# Changing a nanobody against a bacterial molybdenum cofactor carrier

Target, a bacterial molybdenum cofactor carrier: MPTIERIRSGGQTGADRGALDAARDAGIPITGWCPRGGWAEDAPDPPGVRAAYPELTETDTDDPADRTIRNVRDADATLIVVPAEAWHSPGTDLTRQAALRLGRPVLTLADDDLAPVTAWLETVGCRELNVAGPRESQAPGIHARTREVVRRLLRE

Starting nanobody (both chains numbered sequentially): EVQLVESGGGTVQPGGSLRLSCEVSGTNVIIYFEGWDRQAPGKQRELVATITSDDYTRYADSVKGRFAISRDKDKNTVYLEMNNLKPEDTAVYYCDVFYLTYRDGSTAESWGQGTQVTVSS

In silico complex, binder last:
Amino acid sequence: MPTIERIRSGGQTGADRGALDAARDAGIPITGWCPRGGWAEDAPDPPGVRAAYPELTETDTDDPADRTIRNVRDADATLIVVPAEAWHSPGTDLTRQAALRLGRPVLTLADDDLAPVTAWLETVGCRELNVAGPRESQAPGIHARTREVVRRLLRE
Amino acid sequence: EVQLVESGGGTVQPGGSLRLSCEVSGTNVIIYFEGWDRQAPGKQRELVATITSDDYTRYADSVKGRFAISRDKDKNTVYLEMNNLKPEDTAVYYCDVFYLTYRDGSTAESWGQGTQVTVSS
Repeated sequence: MPTIERIRSGGQTGADRGALDAARDAGIPITGWCPRGGWAEDAPDPPGVRAAYPELTETDTDDPADRTIRNVRDADATLIVVPAEAWHSPGTDLTRQAALRLGRPVLTLADDDLAPVTAWLETVGCRELNVAGPRESQAPGIHARTREVVRRLLRE
Repeated sequence: EVQLVESGGGTVQPGGSLRLSCEVSGTNVIIYFEGWDRQAPGKQRELVATITSDDYTRYADSVKGRFAISRDKDKNTVYLEMNNLKPEDTAVYYCDVFYLTYRDGSTAESWGQGTQVTVSS
């Protein structure tokens, strides 16, 4: 069984934040790149998300895309949590494209069946997992869902 | 909208070198990735090299150490230097980009018409 040792995300509301909160609840270290000033939709002013999540490191740009690319690059794998199978957004499209171009494993989870996710993490041998998905404003409830998904993955 | 114009293809002998160029033009876009793909007859298109907005590069295993991707932001041009070419490198080479358009906030991938590289003795 793979043991996830660290959770990475960009710190944005929704899936990003849910993953960090689940890791913190489980006592698992967190890390990640966030935009300059720690910007997130609920924390627009510096130090932004870093006030509550000082483990995150700012990129040198305001563009969230840069931190998204870096988080995919720096993790062993990326899990994208979405509310539905046909979900598309610029952020999830970018995450998926980054994984493909950088040769990093990526899996999209649209339901509550974690068995394929667990099998995938074992196959990858993932120790540091990047977690991505929509902002809370785009998909209300995705924070709580991602927090539950990651909680279950960290407990096996 | 993004337009891509590749050049620099041709026929060379094994061990030879070529430099491909791709001039990238477009308004109201942010380029996230630039790269080169290739497609040999009867095969699927494969990624050869990519460069990220922060200058991180990645290469297919088959070309590592022989090919180098670079870009000149002042000229909006992406290059692929190909050295020690082998017959198996024969393919149509496509420049590609992944970008965000400001017009509707969507992302897209585009590629050019391709340039032929032929390696034969």

Every structure and outcome here was predicted by computer, and nothing was measured in a laboratory.

## Round 1: R58G + E109T

Once R58G + E109T was made, the predicted interaction with the target was strengthened, and this variant became the incumbent. Arg58 in the binder's CDR2 had hydrogen-bonded to the backbone of target Arg101 and leaned on Leu102 and Gly103, while Glu109 in CDR3 had formed a salt bridge with Arg101. Neither replacement kept a steady contact, although binder Phe33 now reached target Leu94. Removing a bulky positive charge beside Arg101 may have helped, but the two changes were not separated.

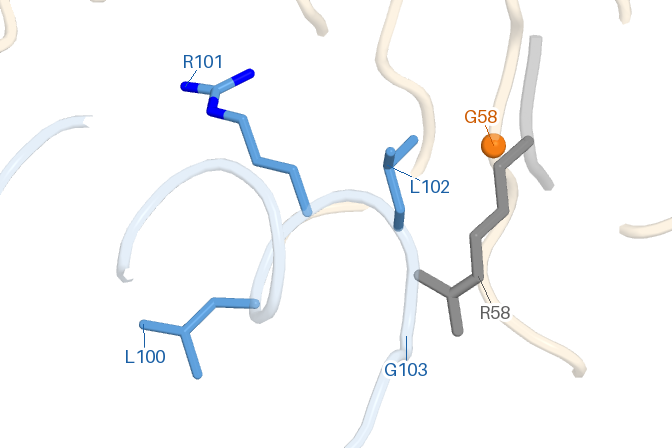
R58G beside target Leu100, Arg101, Leu102 and Gly103, with the old side chain gray, the new one orange and the target blue. The close-ups each come from a single predicted structure, whose polar contacts are dashed; the discussion ignores those that don't recur across predictions.

## Round 2: I30K + T52S + G105D

Predicted binding by the I30K + T52S + G105D variant surpassed the incumbent's, and all three changes were kept. In CDR1, Ile30 had only grazed target Asp63, whereas Lys30 formed a salt bridge with it. Binder Ser52 rested on target Ile69 as threonine had, and binder position 105 stayed marginal to target Pro90. The new charge pair is a plausible contributor, though binder Phe33 and Tyr56 also adjusted their contacts.

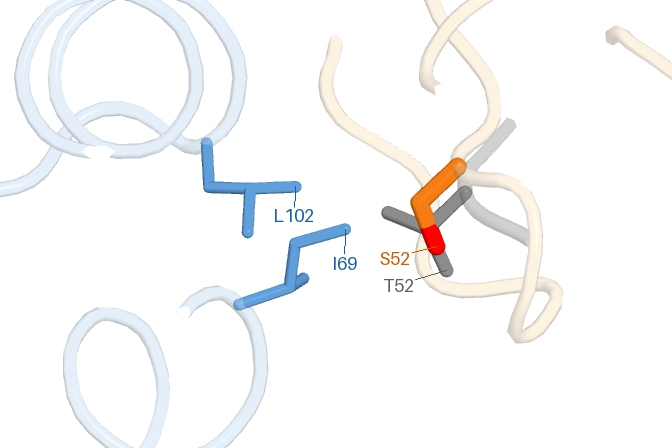
T52S with target Ile69 and Leu102.

## Round 3: Y56V

With Y56V, the binder was predicted to hold the target more firmly, and this became the incumbent. Tyr56 in CDR2 had lain against target Ile69, Arg70 and Arg73, hydrogen-bonding to both arginines. Valine gave up those bonds and nestled among Ile69, Leu102 and Arg73. This patch appears to value a compact hydrophobic fit over exposed hydrogen bonds, which must compete with water.

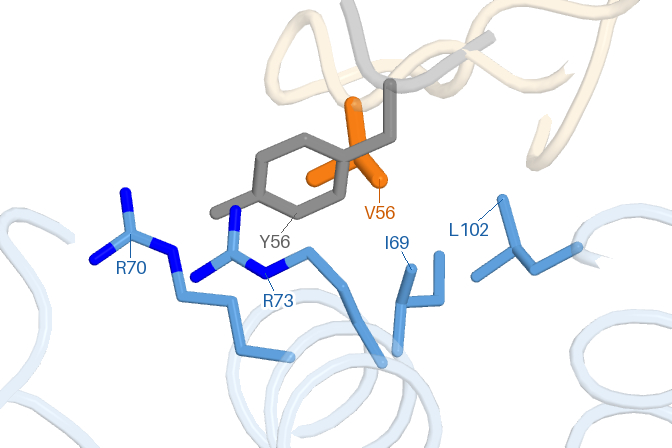
Y56V among target Ile69, Arg70, Arg73 and Leu102.

## Round 4: T50W

Versus the incumbent, the T50W variant was predicted to be a far weaker binder and was dropped. Thr50 in CDR2 had both touched and hydrogen-bonded to target Arg101. Tryptophan still touched it but bonded to its backbone, and binder Val56 lost target Leu102. The large ring probably crowded a site suited to a small polar side chain.

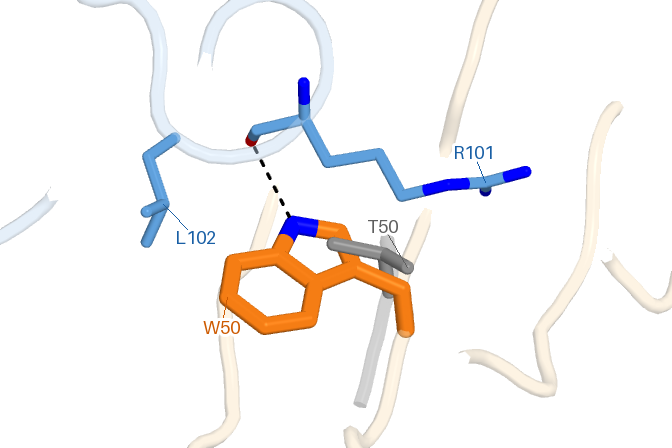
T50W with target Arg101 and Leu102.

## Round 5: E34Y

E34Y left the predicted affinity about steady, so the incumbent stayed. Glu34 in CDR1 had been at the fringe of target Arg101, and Tyr34 made a backbone hydrogen bond with that residue. Such a bond need not depend on the side chain, which may explain the indifference.

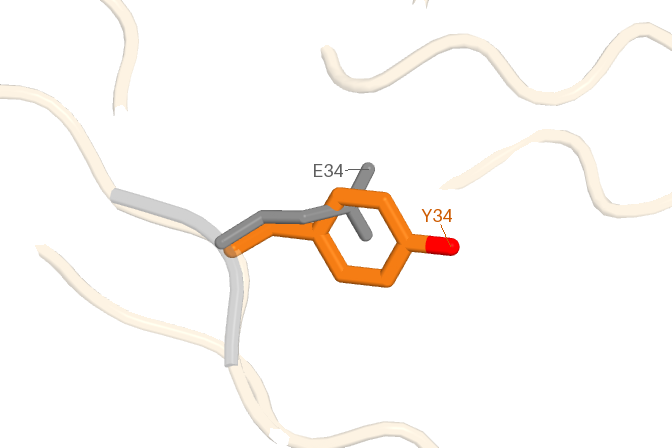
E34Y, with no target residue near enough to draw.

## Round 6: Y32G + G58Q + F98T

Once Y32G + G58Q + F98T was made, the predicted interaction was severely undermined, and the variant was discarded. Binder Tyr32 had covered target Ala65 and Leu94, binder Phe98 had covered Asp93, Leu94 and Gln97, and Gly58 had made little contact. The variant could not be placed reliably, so its contacts are unknown. Stripping both aromatic rings from around Leu94 is a likely cause, though Gln58 may share the blame.

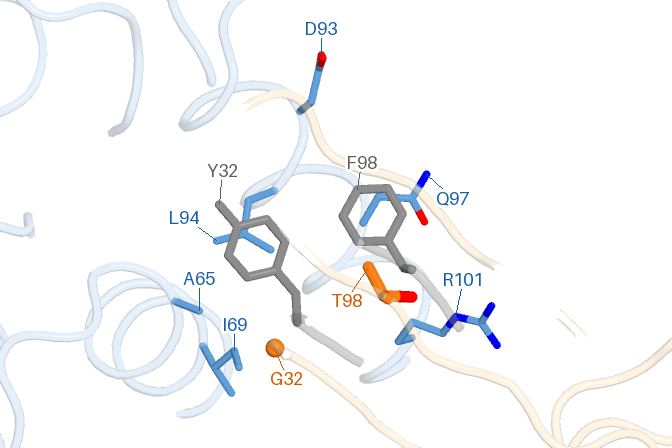
F98T and Y32G with target Ala65, Ile69, Asp93, Leu94, Gln97 and Arg101.

## Round 7: E34D + G35T + S52T

Predicted binding by the E34D + G35T + S52T variant trailed the incumbent's by a wide margin, and it was set aside. On the binder, Asp34 had no stable contact, and Thr52 still met target Ile69. Thr35 in CDR1 hydrogen-bonded to target Arg101, which glycine had only skirted. However, binder Thr50 lost its own bond to Arg101, and Val56 left Ile69. A side chain at 35 may have disturbed an arginine that was already well held.

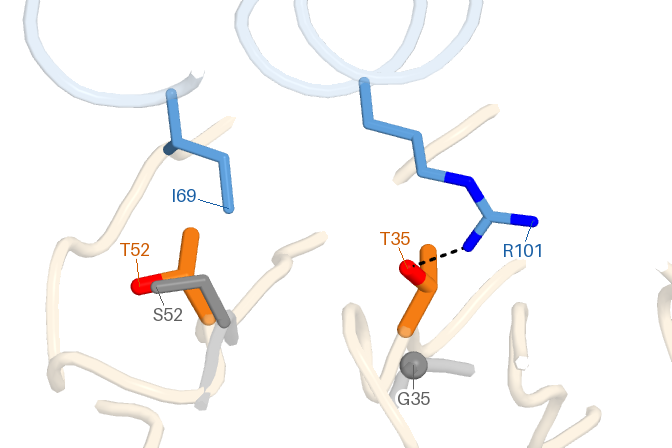
S52T and G35T with target Ile69 and Arg101.

## Round 8: V56I

With V56I, the modelled binder held the target about as firmly, and valine was retained. Isoleucine kept target Arg73 and Leu102 while trading Ile69 for Arg70. Either branched hydrophobic side chain seemed to serve here.

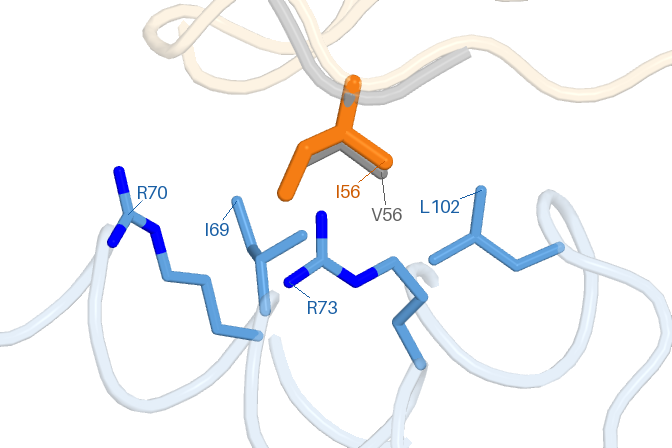
V56I among target Ile69, Arg70, Arg73 and Leu102.

## Round 9: G35S + G58L + L100F

Versus the incumbent, G35S + G58L + L100F was expected to bind much more weakly and was not kept. Binder Leu58 reached target Leu102, and Phe100 in CDR3 sat against target Pro90 as leucine had. Binder Ser35 hydrogen-bonded to target Arg101, and again Thr50 lost its bond, while Phe33 slipped off target Leu94. The echo of round 7 casts suspicion on position 35 without isolating it.

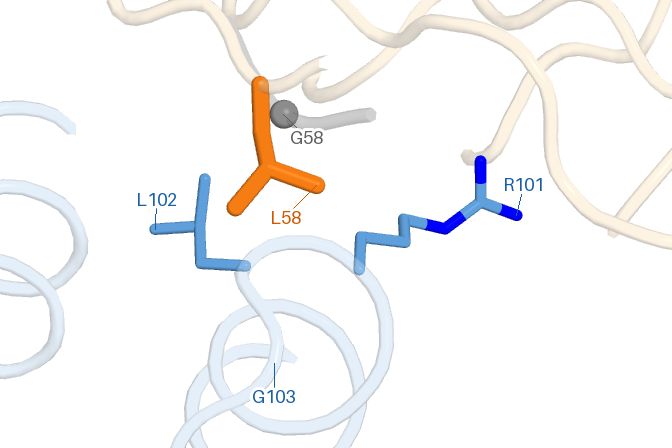
G58L with target Arg101, Leu102 and Gly103.

## Round 10: D96Y + F98G + D105H

D96Y + F98G + D105H made the predicted affinity fall sharply, and the incumbent stood. In CDR3, Tyr96 replaced aspartate's salt bridge to target Arg101 with simple packing and a hydrogen bond to Gln97, while binder Asp37 took up pairing with the arginine. His105 remained peripheral. Gly98 lost all of phenylalanine's contacts, and binder Phe33 left target Leu94, so uncovering that hydrophobic surface may have been the main cost.

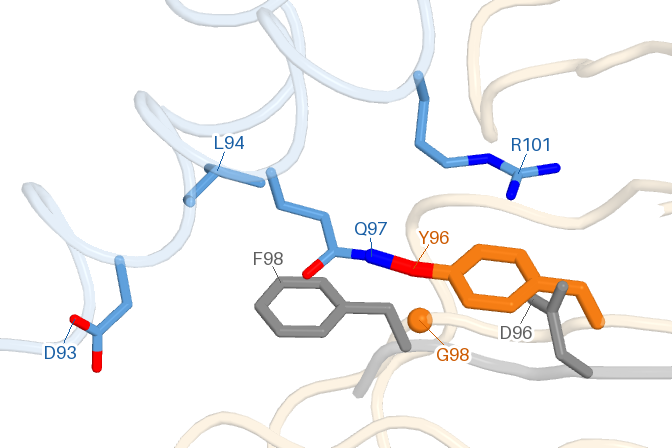
F98G and D96Y with target Asp93, Leu94, Gln97 and Arg101.

## Round 11: Y32S + F98N

Once Y32S + F98N was made, the modelled interaction was greatly weakened, and the pair was dropped. Binder Ser32 merely brushed target Ile69 and Leu94, Asn98 kept only Gln97, and Phe33 again lost Leu94. Small polar side chains apparently could not replace the rings around this leucine, though their separate contributions remain unknown.

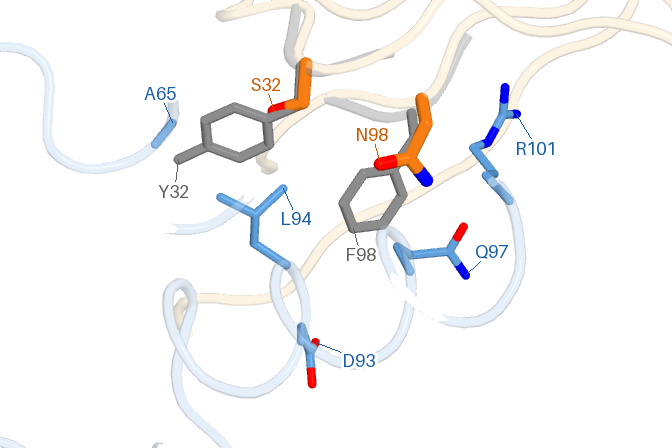
F98N and Y32S with target Ala65, Asp93, Leu94, Gln97 and Arg101.

## Round 12: G35E + G58Q

Predicted binding by the G35E + G58Q variant fell far behind the incumbent's, so both glycines stayed. Binder Glu35 gained a salt bridge with target Arg101, and Gln58 settled against Leu102 and Gly103. Yet the whole binder shifted: its Tyr32 and Phe33 left target Leu94, and its Leu47 left Arg101. Attractive local contacts seem to have come at the expense of the overall fit.

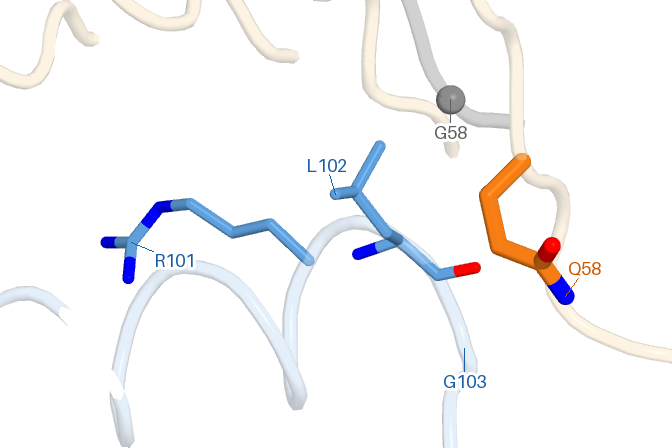
G58Q with target Arg101, Leu102 and Gly103.

## Round 13: Y32F + D54Q

With Y32F + D54Q, the binder was predicted to hold on about as firmly, and the incumbent remained. Binder Phe32 preserved the contacts with target Ala65 and Leu94, suggesting that the hydroxyl was dispensable. Asp54 in CDR2 had formed a salt bridge with target Arg70 while sitting near the like-charged Asp66. Glutamine touched Thr61 and Asp66 and made a backbone hydrogen bond with Arg70, while binder Ser53 lost its bond to Asp66. Lost attraction and relieved repulsion may have cancelled.

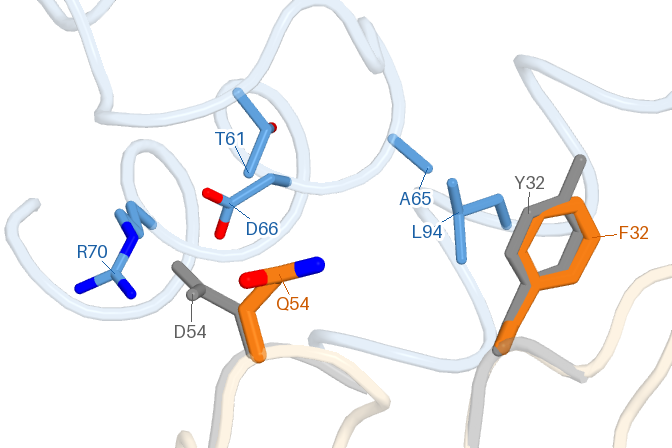
D54Q and Y32F with target Thr61, Ala65, Asp66, Arg70 and Leu94.

## Round 14: E34R + D96N

Versus the incumbent, E34R + D96N was predicted to be an about equally good binder and was not adopted. Binder Arg34 stayed at the edge of target Arg101, and Asn96 replaced the salt bridge to it with a hydrogen bond. A neutral polar partner therefore seemed sufficient at 96.

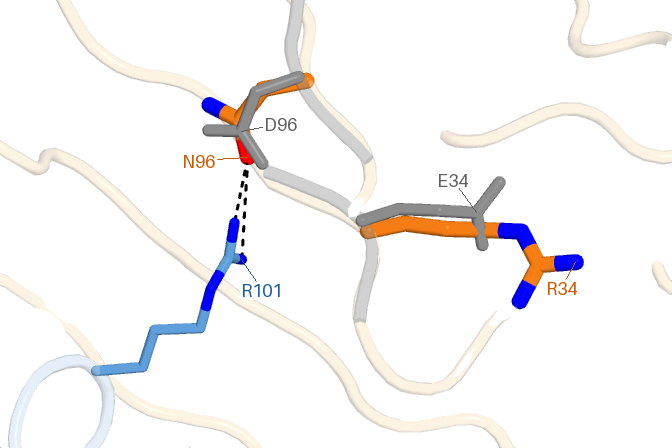
D96N and E34R with target Arg101.

## Round 15: D54Q + V56I

D54Q + V56I left the predicted affinity essentially level, and the incumbent was kept. Binder Gln54 touched target Asp66 but lost the Arg70 salt bridge, and Ser53 again lost its hydrogen bond. Binder Ile56 added target Arg70 to valine's contacts. The result agreed with the tolerance seen in rounds 8 and 13.

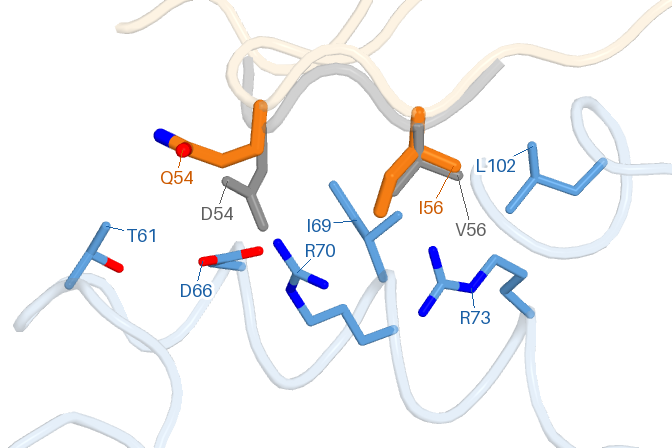
V56I and D54Q with target Thr61, Asp66, Ile69, Arg70, Arg73 and Leu102.

## The best design

The round 3 variant was best overall, carrying I30K + T52S + Y56V + R58G + G105D + E109T. Its interface was modelled confidently, and its predicted binding was far better than the starting nanobody's.

Its sequence: EVQLVESGGGTVQPGGSLRLSCEVSGTNVKIYFEGWDRQAPGKQRELVATISSDDVTGYADSVKGRFAISRDKDKNTVYLEMNNLKPEDTAVYYCDVFYLTYRDDSTATSWGQGTQVTVSS

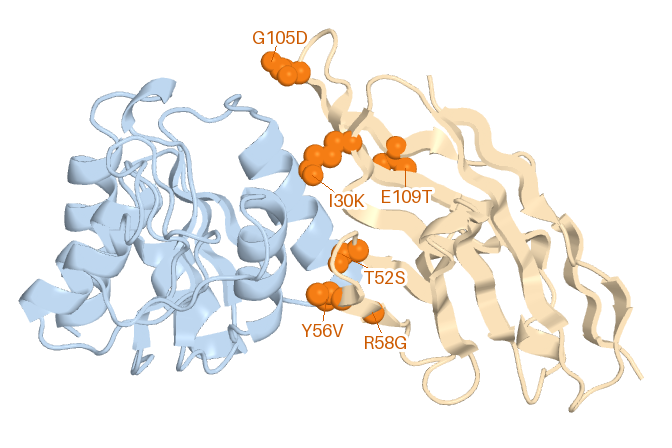
The whole final complex, with the target pale blue, the binder pale orange and side chains that differ from the start as orange spheres.

## What this target wants

The predictions favor aromatic cover over the target's helical face. Binder Tyr32 (or phenylalanine), Phe33 and Phe98 surround target Leu94, with Phe33 also reaching Ile69, Ala98 and Arg101. Valine or isoleucine at binder position 56 suits the patch by target Arg73 and Leu102.

Target Arg101 appears best held by the binder's small polar Thr50, framework Leu47, and aspartate or asparagine at 96. At the edges, binder Lys30 pairs with target Asp63, and binder Leu100 and Thr107 cover Pro90. Binder position 54 tolerated glutamine, and position 34 tolerated tyrosine or arginine.

The predictions argue against bulk at binder position 50 and against shrinking the rings at 32 and 98. They also favor keeping glycine at 35 and 58, although those positions were only changed in combinations. Extra bonds to target Arg101 did not make up for disturbing the fit around it.